Minibinder design against a Pseudomonas DUF4265 protein

The target was a DUF4265 domain-containing protein from Pseudomonas, possibly a single domain of it. Its site was a stretch of β-strands and adjoining loops, with both aromatic and charged side chains. All structures and binding outcomes here came from computation, and none was measured.

Target sequence: MAPHSPSELRKLVFELVPDEDDYPPVASEAIWGIRLGPSEYRLDNTPWYVYGASKGDVVTAVARDGELIAKCVVRQGGHSTLRVYAEGDARKAKVVREITRRGGVCSVSSKCSLFAVDIPPDVAFAAIDDYLSGAVEDGEVEYEDACLQHPGIDRERVLECLSLPTLADIVAK

Starting binder sequence: SEELFSEIIEELLKIFMLLSEEDKEEAIEALQEELEEAFENGEDDELIEAIYRLLKAFAGANGYDFPGEVVPPYNFSEIIR

Structure prediction before any mutation:
């Protein structure tokens, strides 16, 4: 018999450094995590602005002023993350459907044309990437790599993704 | 009471699935706002977890994941590759 146990859900704050174009337009991003231990949390939703971390990754965090500040990824979960921009409700809906058909899971907001794509480890990265590449060529979307963990992705592309702003310890790899 | 809460979520999902697509989207957005507000107000862990479980159930039934908090509107024209 298990009595009602405390929630393991925690709000993890990732500190962000805007680039020369003031992107991202926020100083931090809060991501939901499930506590696995005293200082380790598994990310439970897909980051929108953070680079180098995906849903399913285990991160460390430290308490500071009543918040949990994420520090580094200590174990990758095998998910890759992309960010897609599709202007217009009809276009966005079509692109979300096409990604979903291919096994991707989209994190969307009705308030903007940007959305995040989670690609679970058992989903073919190329299926989604090939679709999105075609959509870029057709002028329908723009997209970027946020975190690439799937095997078989072009090495130069992975290295370029690793050069994006990220948690310091992840970059050291 | 965990058993009762799970039964309540199942019944709410039945109602949710009968909603129009527009009303489903509104329900999901309302739950996101409630979750963020509950966290900002320092509400009980039990309440926050309950809202989170319901939000995950509704979003998942509608085929989505959801942001960790509501993403503010801004100009997206220059963001990507």
């Amino acid at each position: 018999m298990a009595p009602h146990s405390p929630s393991e859900l925690r709000k993890l704050v990732f500190e962000l450094v805007p680039d020369e174009d003031d992107y991202p337009p926020v100083a931090s991003e809060a991501i939901w995590g499930i506590r696995l231990g005293p200082s380790e949390y598994r990310l439970d939703n897909t980051p929108w602005y953070v680079y180098g971390a995906s849903k399913g990754d285990v991160v460390t965090a430290v308490a500071r002023d009543g918040e949990l500040i994420a520090k580094c990824v200590v174990r990758q979960g095998g998910h890759s993350t992309l960010r897609v921009y599709a202007e217009g409700d009809a276009r966005k809906a079509k692109v979300v459907r096409e990604i979903t058909r291919r096994g991707g899971v989209c994190s969307v907001s009705s308030k903007c044309s940007l959305f995040a794509v989670d690609i679970p480890p058992d989903v073919a990265f190329a299926a989604i990437d090939d679709y999105l590449s075609g959509a870029v060529e057709d002028g329908e979307v723009e997209y970027e790599d946020a975190c690439l963990q799937h095997p078989g992705i072009d090495r130069e592309r992975v290295l370029e993704c690793l050069s994006l702003p990220t948690l310091a310890d992840i970059v050291a790899k | 009471s965990e058993e009762l809460f799970s039964e309540i979520i199942e019944e709410l999902l039945k109602i949710f699935m009968l909603l129009s697509e527009e009303d489903k989207e509104e329900a999901i957005e309302a739950l996101q706002e409630e979750l963020e507000e509950a966290f900002e107000n320092g509400e009980d862990d039990e309440l926050i977890e309950a809202i989170y479980r319901l939000l995950k159930a509704f979003a998942g039934a509608n085929g989505y994941d959801f942001p960790g908090e509501v993403v503010p509107p801004y100009n997206f024209s220059e963001i990507i590759r």

The 81-residue starting binder set its second and third helices against the region around target W32, while its long C-terminal tail ran past target N45, W48 and S107. All mutations were in the binder, and the target's residues are labelled "target" throughout. Each mutant was made from, and compared with, the parent, meaning the best design up to that point.

1. L35W and P67D changed a helix 2 leucine that lay against target W32 and a tail proline that rested on target W48. Relative to the parent, the pair weakened the predicted association, and the parent was kept. No reliable pose emerged. Tryptophan may have been too bulky, or aspartate a poor partner for an aromatic ring.

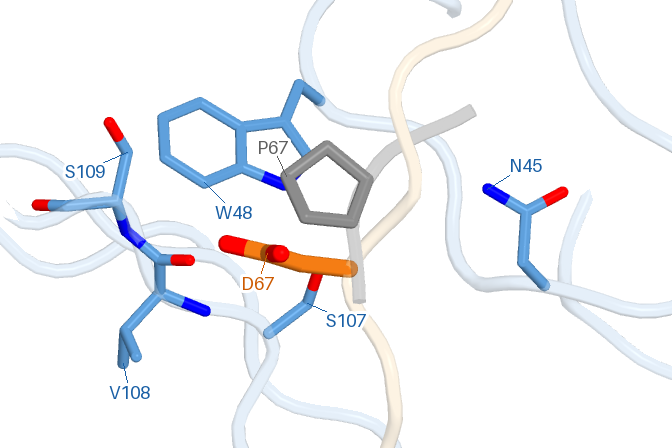
P67D overlaid on the parent's pose near target N45, W48 and S107, with the old side chain gray, the new one orange and target residues blue. Dashes in these pictures mark polar contacts in a single prediction; the description keeps to bonds found in a majority of the models.

2. Y52L and Y74M removed two tyrosines. Y52, in helix 3, packed against target L9, W32 and D44 and hydrogen-bonded to that aspartate, while Y74, in the tail, touched target Y23 and P25. Predicted binding deteriorated sharply, and both were dropped. The complex could not be modelled with confidence. Neither replacement had a ring or hydroxyl, so lost packing and a lost hydrogen bond were both plausible causes.

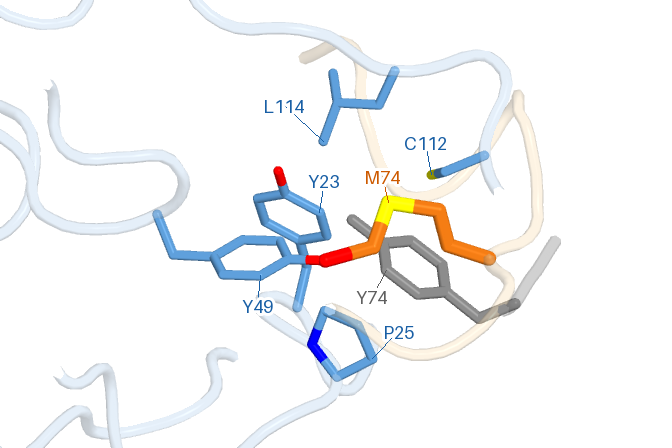
Y74M with target Y23, P25 and Y49.

3. F39Q and Y52W replaced a helix 2 phenylalanine lying on target R10 and W32, and the tyrosine bonded to target D44. The mutant lost heavily to the parent on predicted affinity and was set aside. Its placement was uncertain. Glutamine gave up a nonpolar surface, and tryptophan, though aromatic, probably could not reproduce tyrosine's fit and hydroxyl.

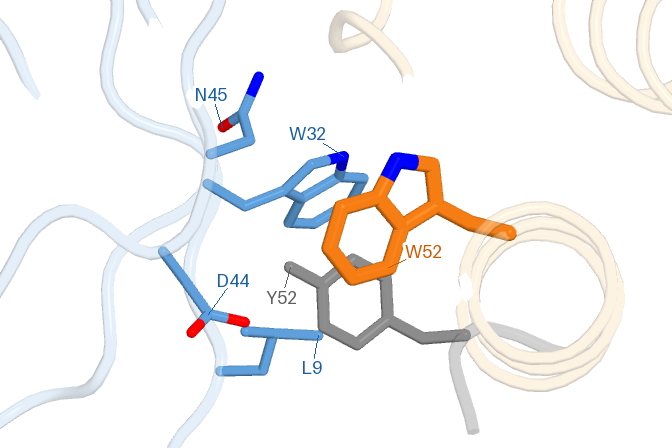
Y52W with target L9, W32 and D44.

4. F39V and I80R altered the same phenylalanine and a tail isoleucine that contacted target Y85, E142 and E144. With these mutations, the target was expected to be held about equally tightly, so the parent stayed. V39 still touched target W32, and R80 formed a salt bridge with target D19 and a backbone hydrogen bond with target E144. Y52 stopped packing on target D44. A smaller hydrophobic residue seemed tolerable at 39, though gains and losses may have cancelled.

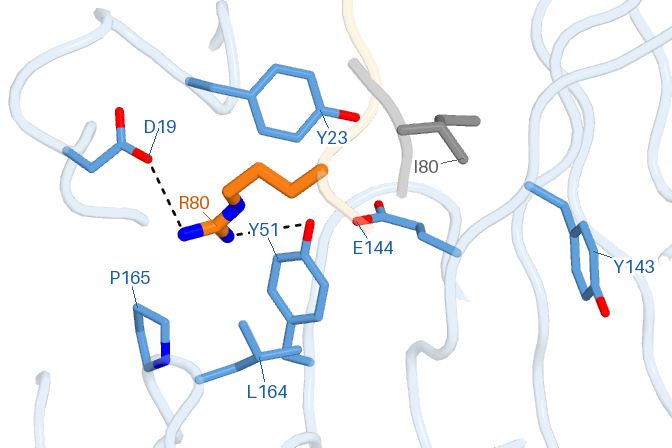
I80R with target D19, Y23 and E144.

5. I48K and Y52P both fell in helix 3, where I48 grazed target L9 and Y52 lay on target L9, W32 and D44. They made the binder less sticky in the model and were discarded. No dependable pose was found. Proline removed the tyrosine's ring and hydroxyl and may have distorted the helix, while lysine brought charge to a nonpolar spot.

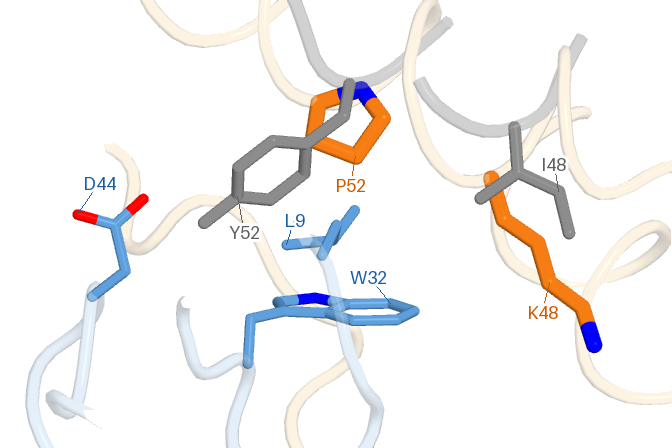
Y52P and I48K overlaid on the parent's pose, with target L9, W32 and D44.

6. E46I changed a helix 3 residue with no consistent target contact, and S77D a tail residue that only brushed target Y85 and E142. Together they strengthened the predicted association, and this mutant became the parent. Neither new side chain made a lasting contact. Elsewhere, K56 gained a hydrogen bond to the backbone of target D44 but approached the like-charged target K55, and F76 left target Y85. These contacts did not clearly explain the gain.

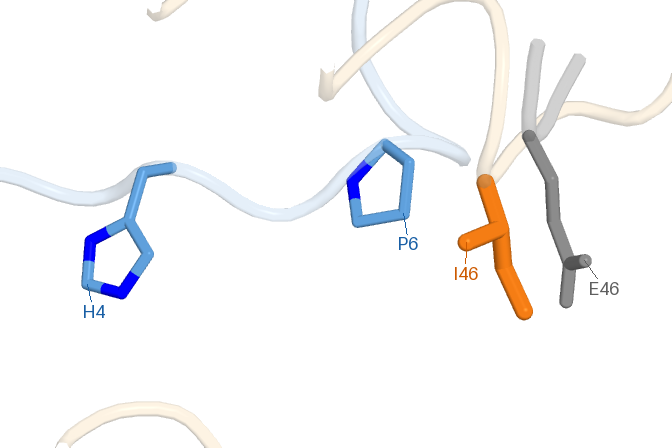
E46I with target H4 and P6.

7. D65G and I80L were both in the tail. D65 hydrogen-bonded to target T46, formed a salt bridge with target K55, packed on target S107 and paired backbones with target C106. I80 now lay on target Y85 and L114. Computed binding deteriorated, and the parent was retained. G65 kept only the backbone bond, L80 packed on target Y85 and C112, and K56 lost its new backbone bond. Losing the carboxylate's polar network was the likelier cause, as position 80 stayed hydrophobic.

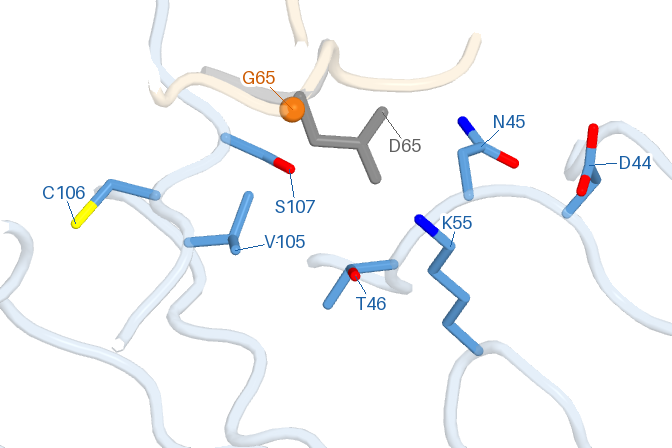
D65G with target T46, K55, C106 and S107.

8. D65N and E69D neutralized that aspartate and shortened a tail glutamate that had a salt bridge with target K11 and a backbone bond with target A30. Against the parent, this mutant lost by a wide margin on predicted affinity and was not kept. It had no well-defined pose. Asparagine could not form a salt bridge with target K55, and the shorter acid may have fallen short of target K11.

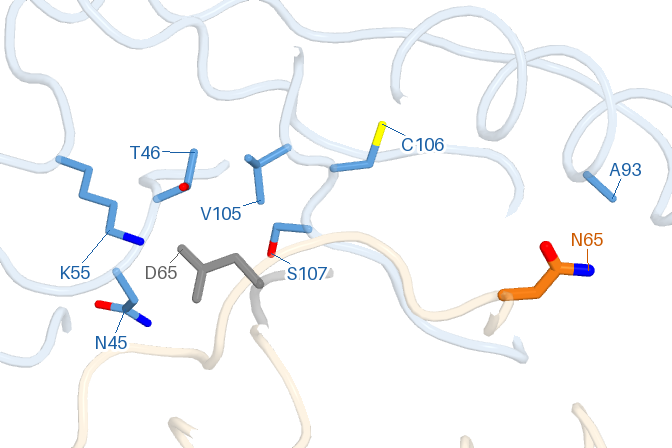
D65N overlaid on the parent's pose, with target T46, K55 and S107.

9. Y64L, made alone, replaced a tyrosine at the base of the tail that rested on target V96 and V108. The model predicted that the target would be held more tightly, and the mutation was adopted. L64 packed on target C106 and V108. Further along, G68 had a backbone hydrogen bond to target W32, V71 touched target W48, and P73 met target K111. A less bulky side chain may have let the tail settle better.

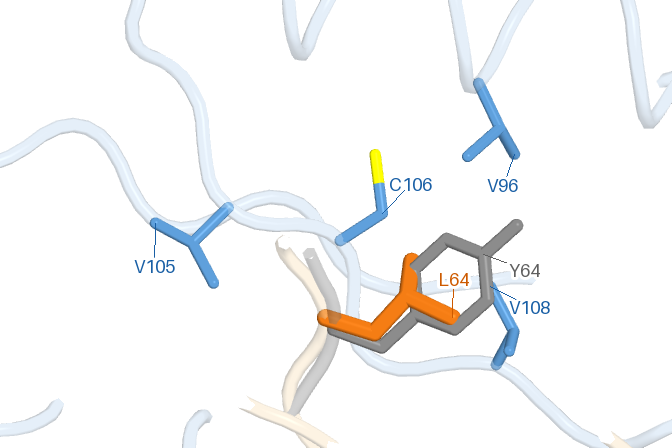
Y64L with target V96, C106 and V108.

10. E25M changed a helix 2 residue at the fringe of target S110, and Y52I the tyrosine spanning target L9, W32 and D44. The binder became far less sticky in the model, and the parent stood. The pose moved, with M25 on target V108 and I52 touching only target L9. F66 lost its backbone hydrogen bonds to target N45 and S107. New tail contacts with target W32 and K11 apparently could not make up for these losses.

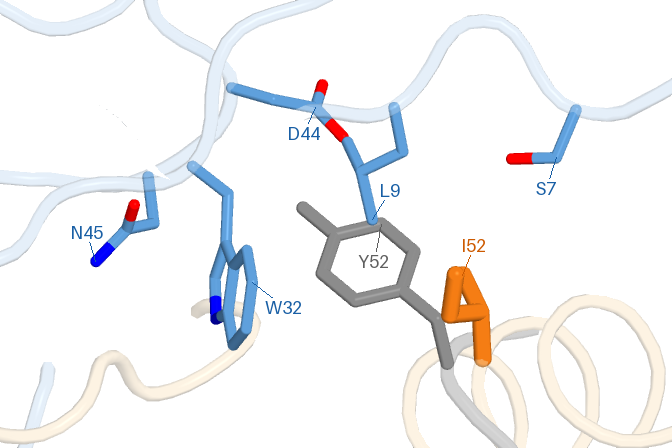
Y52I with target L9, W32 and D44.

11. F39K, made alone, replaced the phenylalanine, which in this parent packed against target K11 and W32. It greatly weakened the predicted association and was rejected. No trustworthy pose remained. Lysine probably both lost hydrophobic packing and met repulsion from target K11, in keeping with the earlier tolerance of valine.

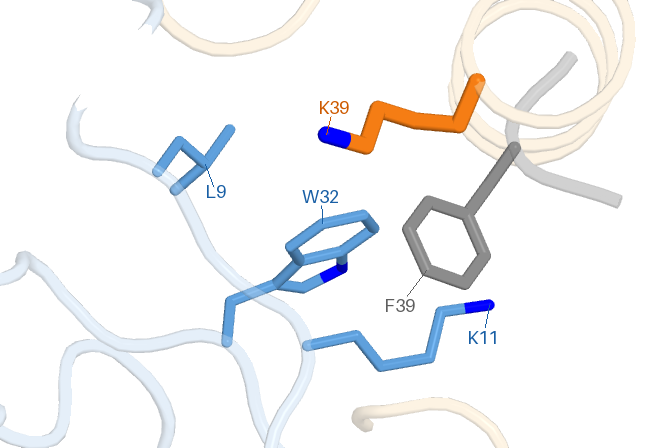
F39K with target L9, K11 and W32.

12. I48V trimmed a side chain in marginal contact with target L9 and W32, and D65N removed the charge facing target K55. Predicted binding deteriorated steeply, leaving the parent in place. The binder's position was again unresolved. Since I48V was mild and both D65N mutants fared poorly, suspicion fell on the missing charge.

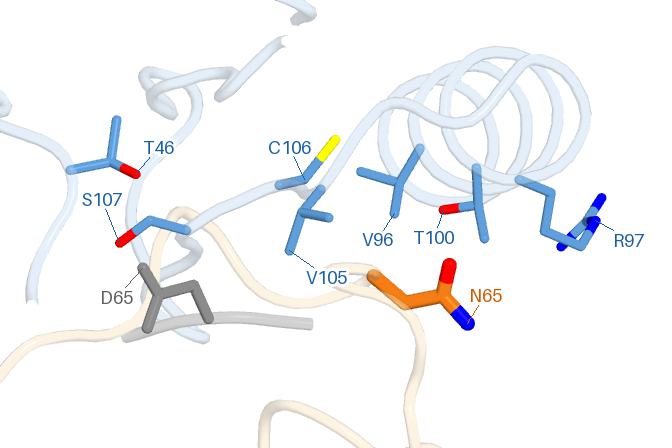
D65N overlaid on the parent's pose, with target T46, C106 and S107.

13. D65Q and P67E replaced the aspartate bonded to target T46 and K55 and the proline on target W48. The mutant lost badly on computed affinity and was dropped. The model gave no convincing pose. An acid two residues along apparently could not stand in for D65, and losing the proline may have added to the cost.

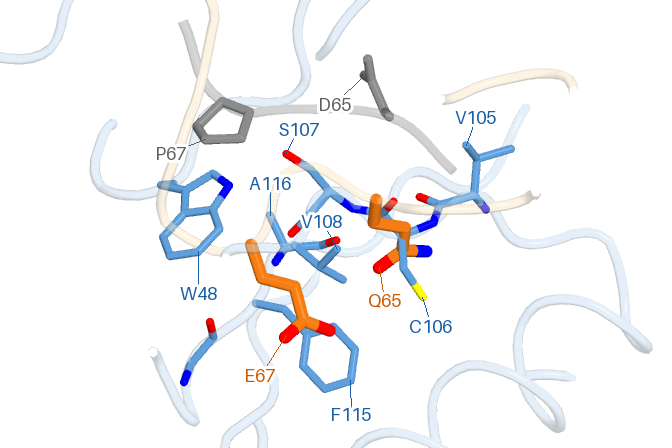
D65Q and P67E overlaid on the parent's pose, with target W48, C106 and S107.

14. L64P, made alone, replaced the leucine on target C106 and V108. The target was predicted to be held much more weakly, so leucine stayed. P64 made no stable contact and the binder shifted. P73 reached target W48, but E29 lost its hydrogen bond to target S110, and F39 left target K11 and W32. Proline's constrained backbone probably misdirected the tail just before D65.

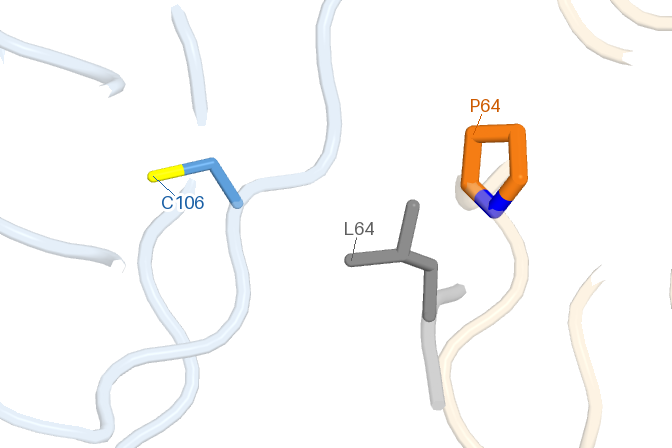
L64P beside target C106, with the parent overlaid on the mutant's pose.

15. P73I and I79P changed a tail proline touching target K111 and an isoleucine that skimmed target Y23. They made the binder stickier in the model, and both were carried forward. In a shifted pose, I73 packed against target P18, P25, V26 and A27 and formed a backbone hydrogen bond with target P25, while P79 lay on target C112. The salt bridge from E69 to target K11 returned, although G68 lost its bond to target W32 and V71 left target W48. Isoleucine offered both a branched nonpolar side chain and the backbone NH that proline lacks, making it the likelier contributor.

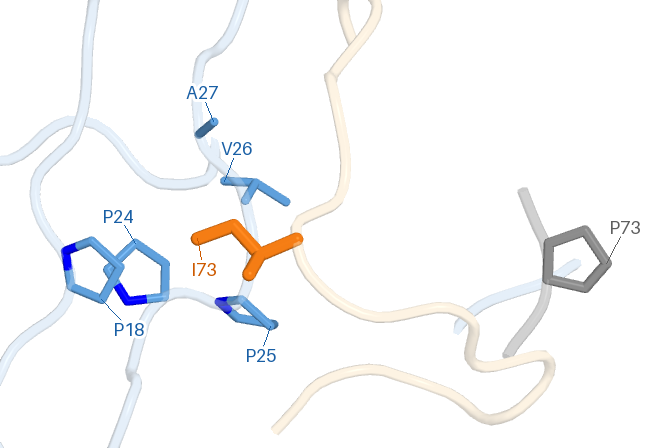
P73I with target P18, P25, V26 and A27, with the parent overlaid on the mutant's pose.

16. E49Y replaced a helix 3 glutamate lying on target S7, and L64Q the leucine on target C106 and V108. Relative to the parent, they strengthened the predicted association and were adopted. Y49 packed along target H4, S5 and P6 and hydrogen-bonded to the backbone of target H4, whereas Q64 touched its neighbors only lightly. E36 gained a hydrogen bond to target W32, while D45 left target S7 and E69 lost its salt bridge. The ring's new hold on the target's N-terminus was a plausible explanation, though it was not tested alone.

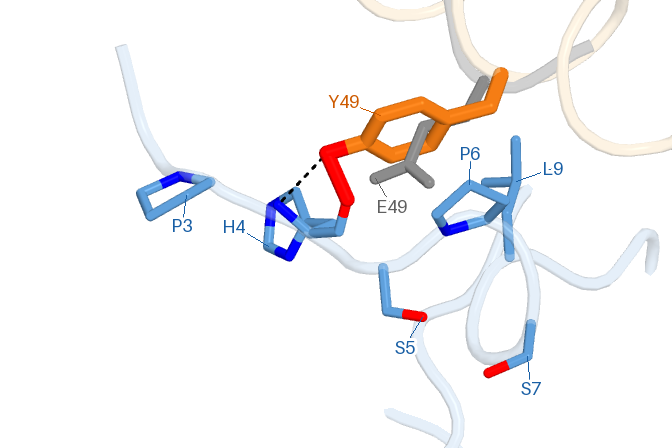
E49Y with target H4, S5, P6 and S7.

17. E69A shortened a residue now bonded only through its backbone to target A30, and I73P restored proline at the position nestled against target P18 and P25 to A27. Predicted binding deteriorated, and the parent was kept. A69 preserved the backbone bond and packed on target A30, but P73 had no persistent contact. This pointed to the loss of I73's packing and backbone bond.

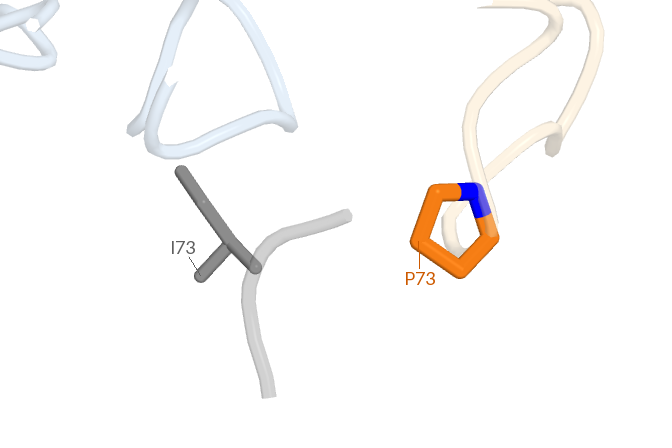
I73P with the parent overlaid on the mutant's pose and no target residue near enough to draw.

18. L13M changed a helix 1 residue with no regular target contact, and Y52L the tyrosine that packed on target L9 and W32 and bonded to target D44. The mutant lost heavily on predicted affinity and was discarded. It could not be placed with confidence. With L13 outside the interface, the missing tyrosine was the likelier cause, although an effect on the binder's fold was possible.

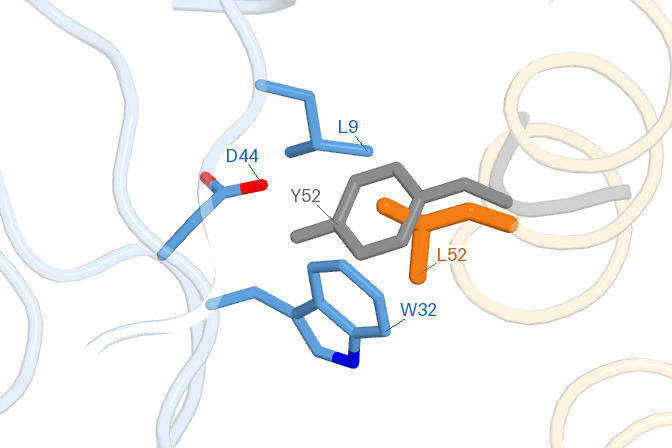
Y52L with target L9, W32 and D44.

The best design overall was mutant 16, which carried E46I, E49Y, Y64Q, P73I, S77D and I79P relative to the start. Its interface was modelled with confidence, and it was predicted to bind far better than the starting binder.

Final binder sequence: SEELFSEIIEELLKIFMLLSEEDKEEAIEALQEELEEAFENGEDDILIYAIYRLLKAFAGANGQDFPGEVVPIYNFDEPIR

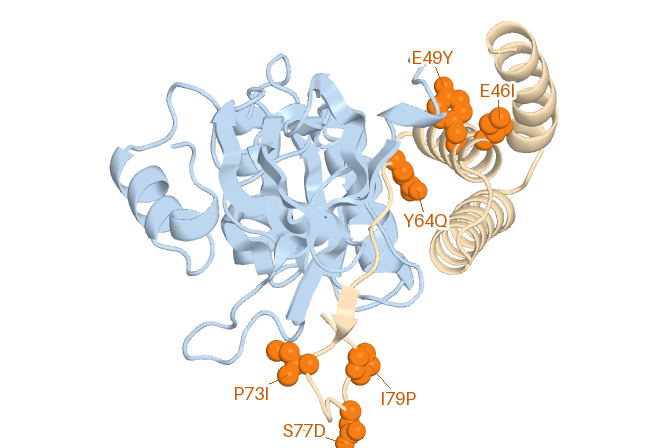
The final complex, with the target pale blue, the binder pale orange and side chains that differ from the start as orange spheres.

On the helices, the predictions favored a hydrophobic cover for target W32, supplied by L35, F39 and Y52. Position 39 tolerated valine in one pairing but not lysine. Position 52 appeared to need tyrosine, whose ring packed while its hydroxyl could bond to target D44, also a partner of K56. Tyrosine at 49 extended the interface to target H4, S5 and P6.

In the tail, the predictions favored aspartate at 65 facing target T46 and K55, proline at 67 on target W48, and isoleucine at 73 against target P18 and P25 to A27. Backbone hydrogen bonds from positions 65, 66, 69, 71 and 73 tied the tail to the target. Position 64 accepted leucine or glutamine, and position 80 seemed permissive. The predictions argued against proline at 64 or 73, positive charge at 39, acids at 67, and replacing Y52 or D65, although of these only L64P and F39K were tested on their own.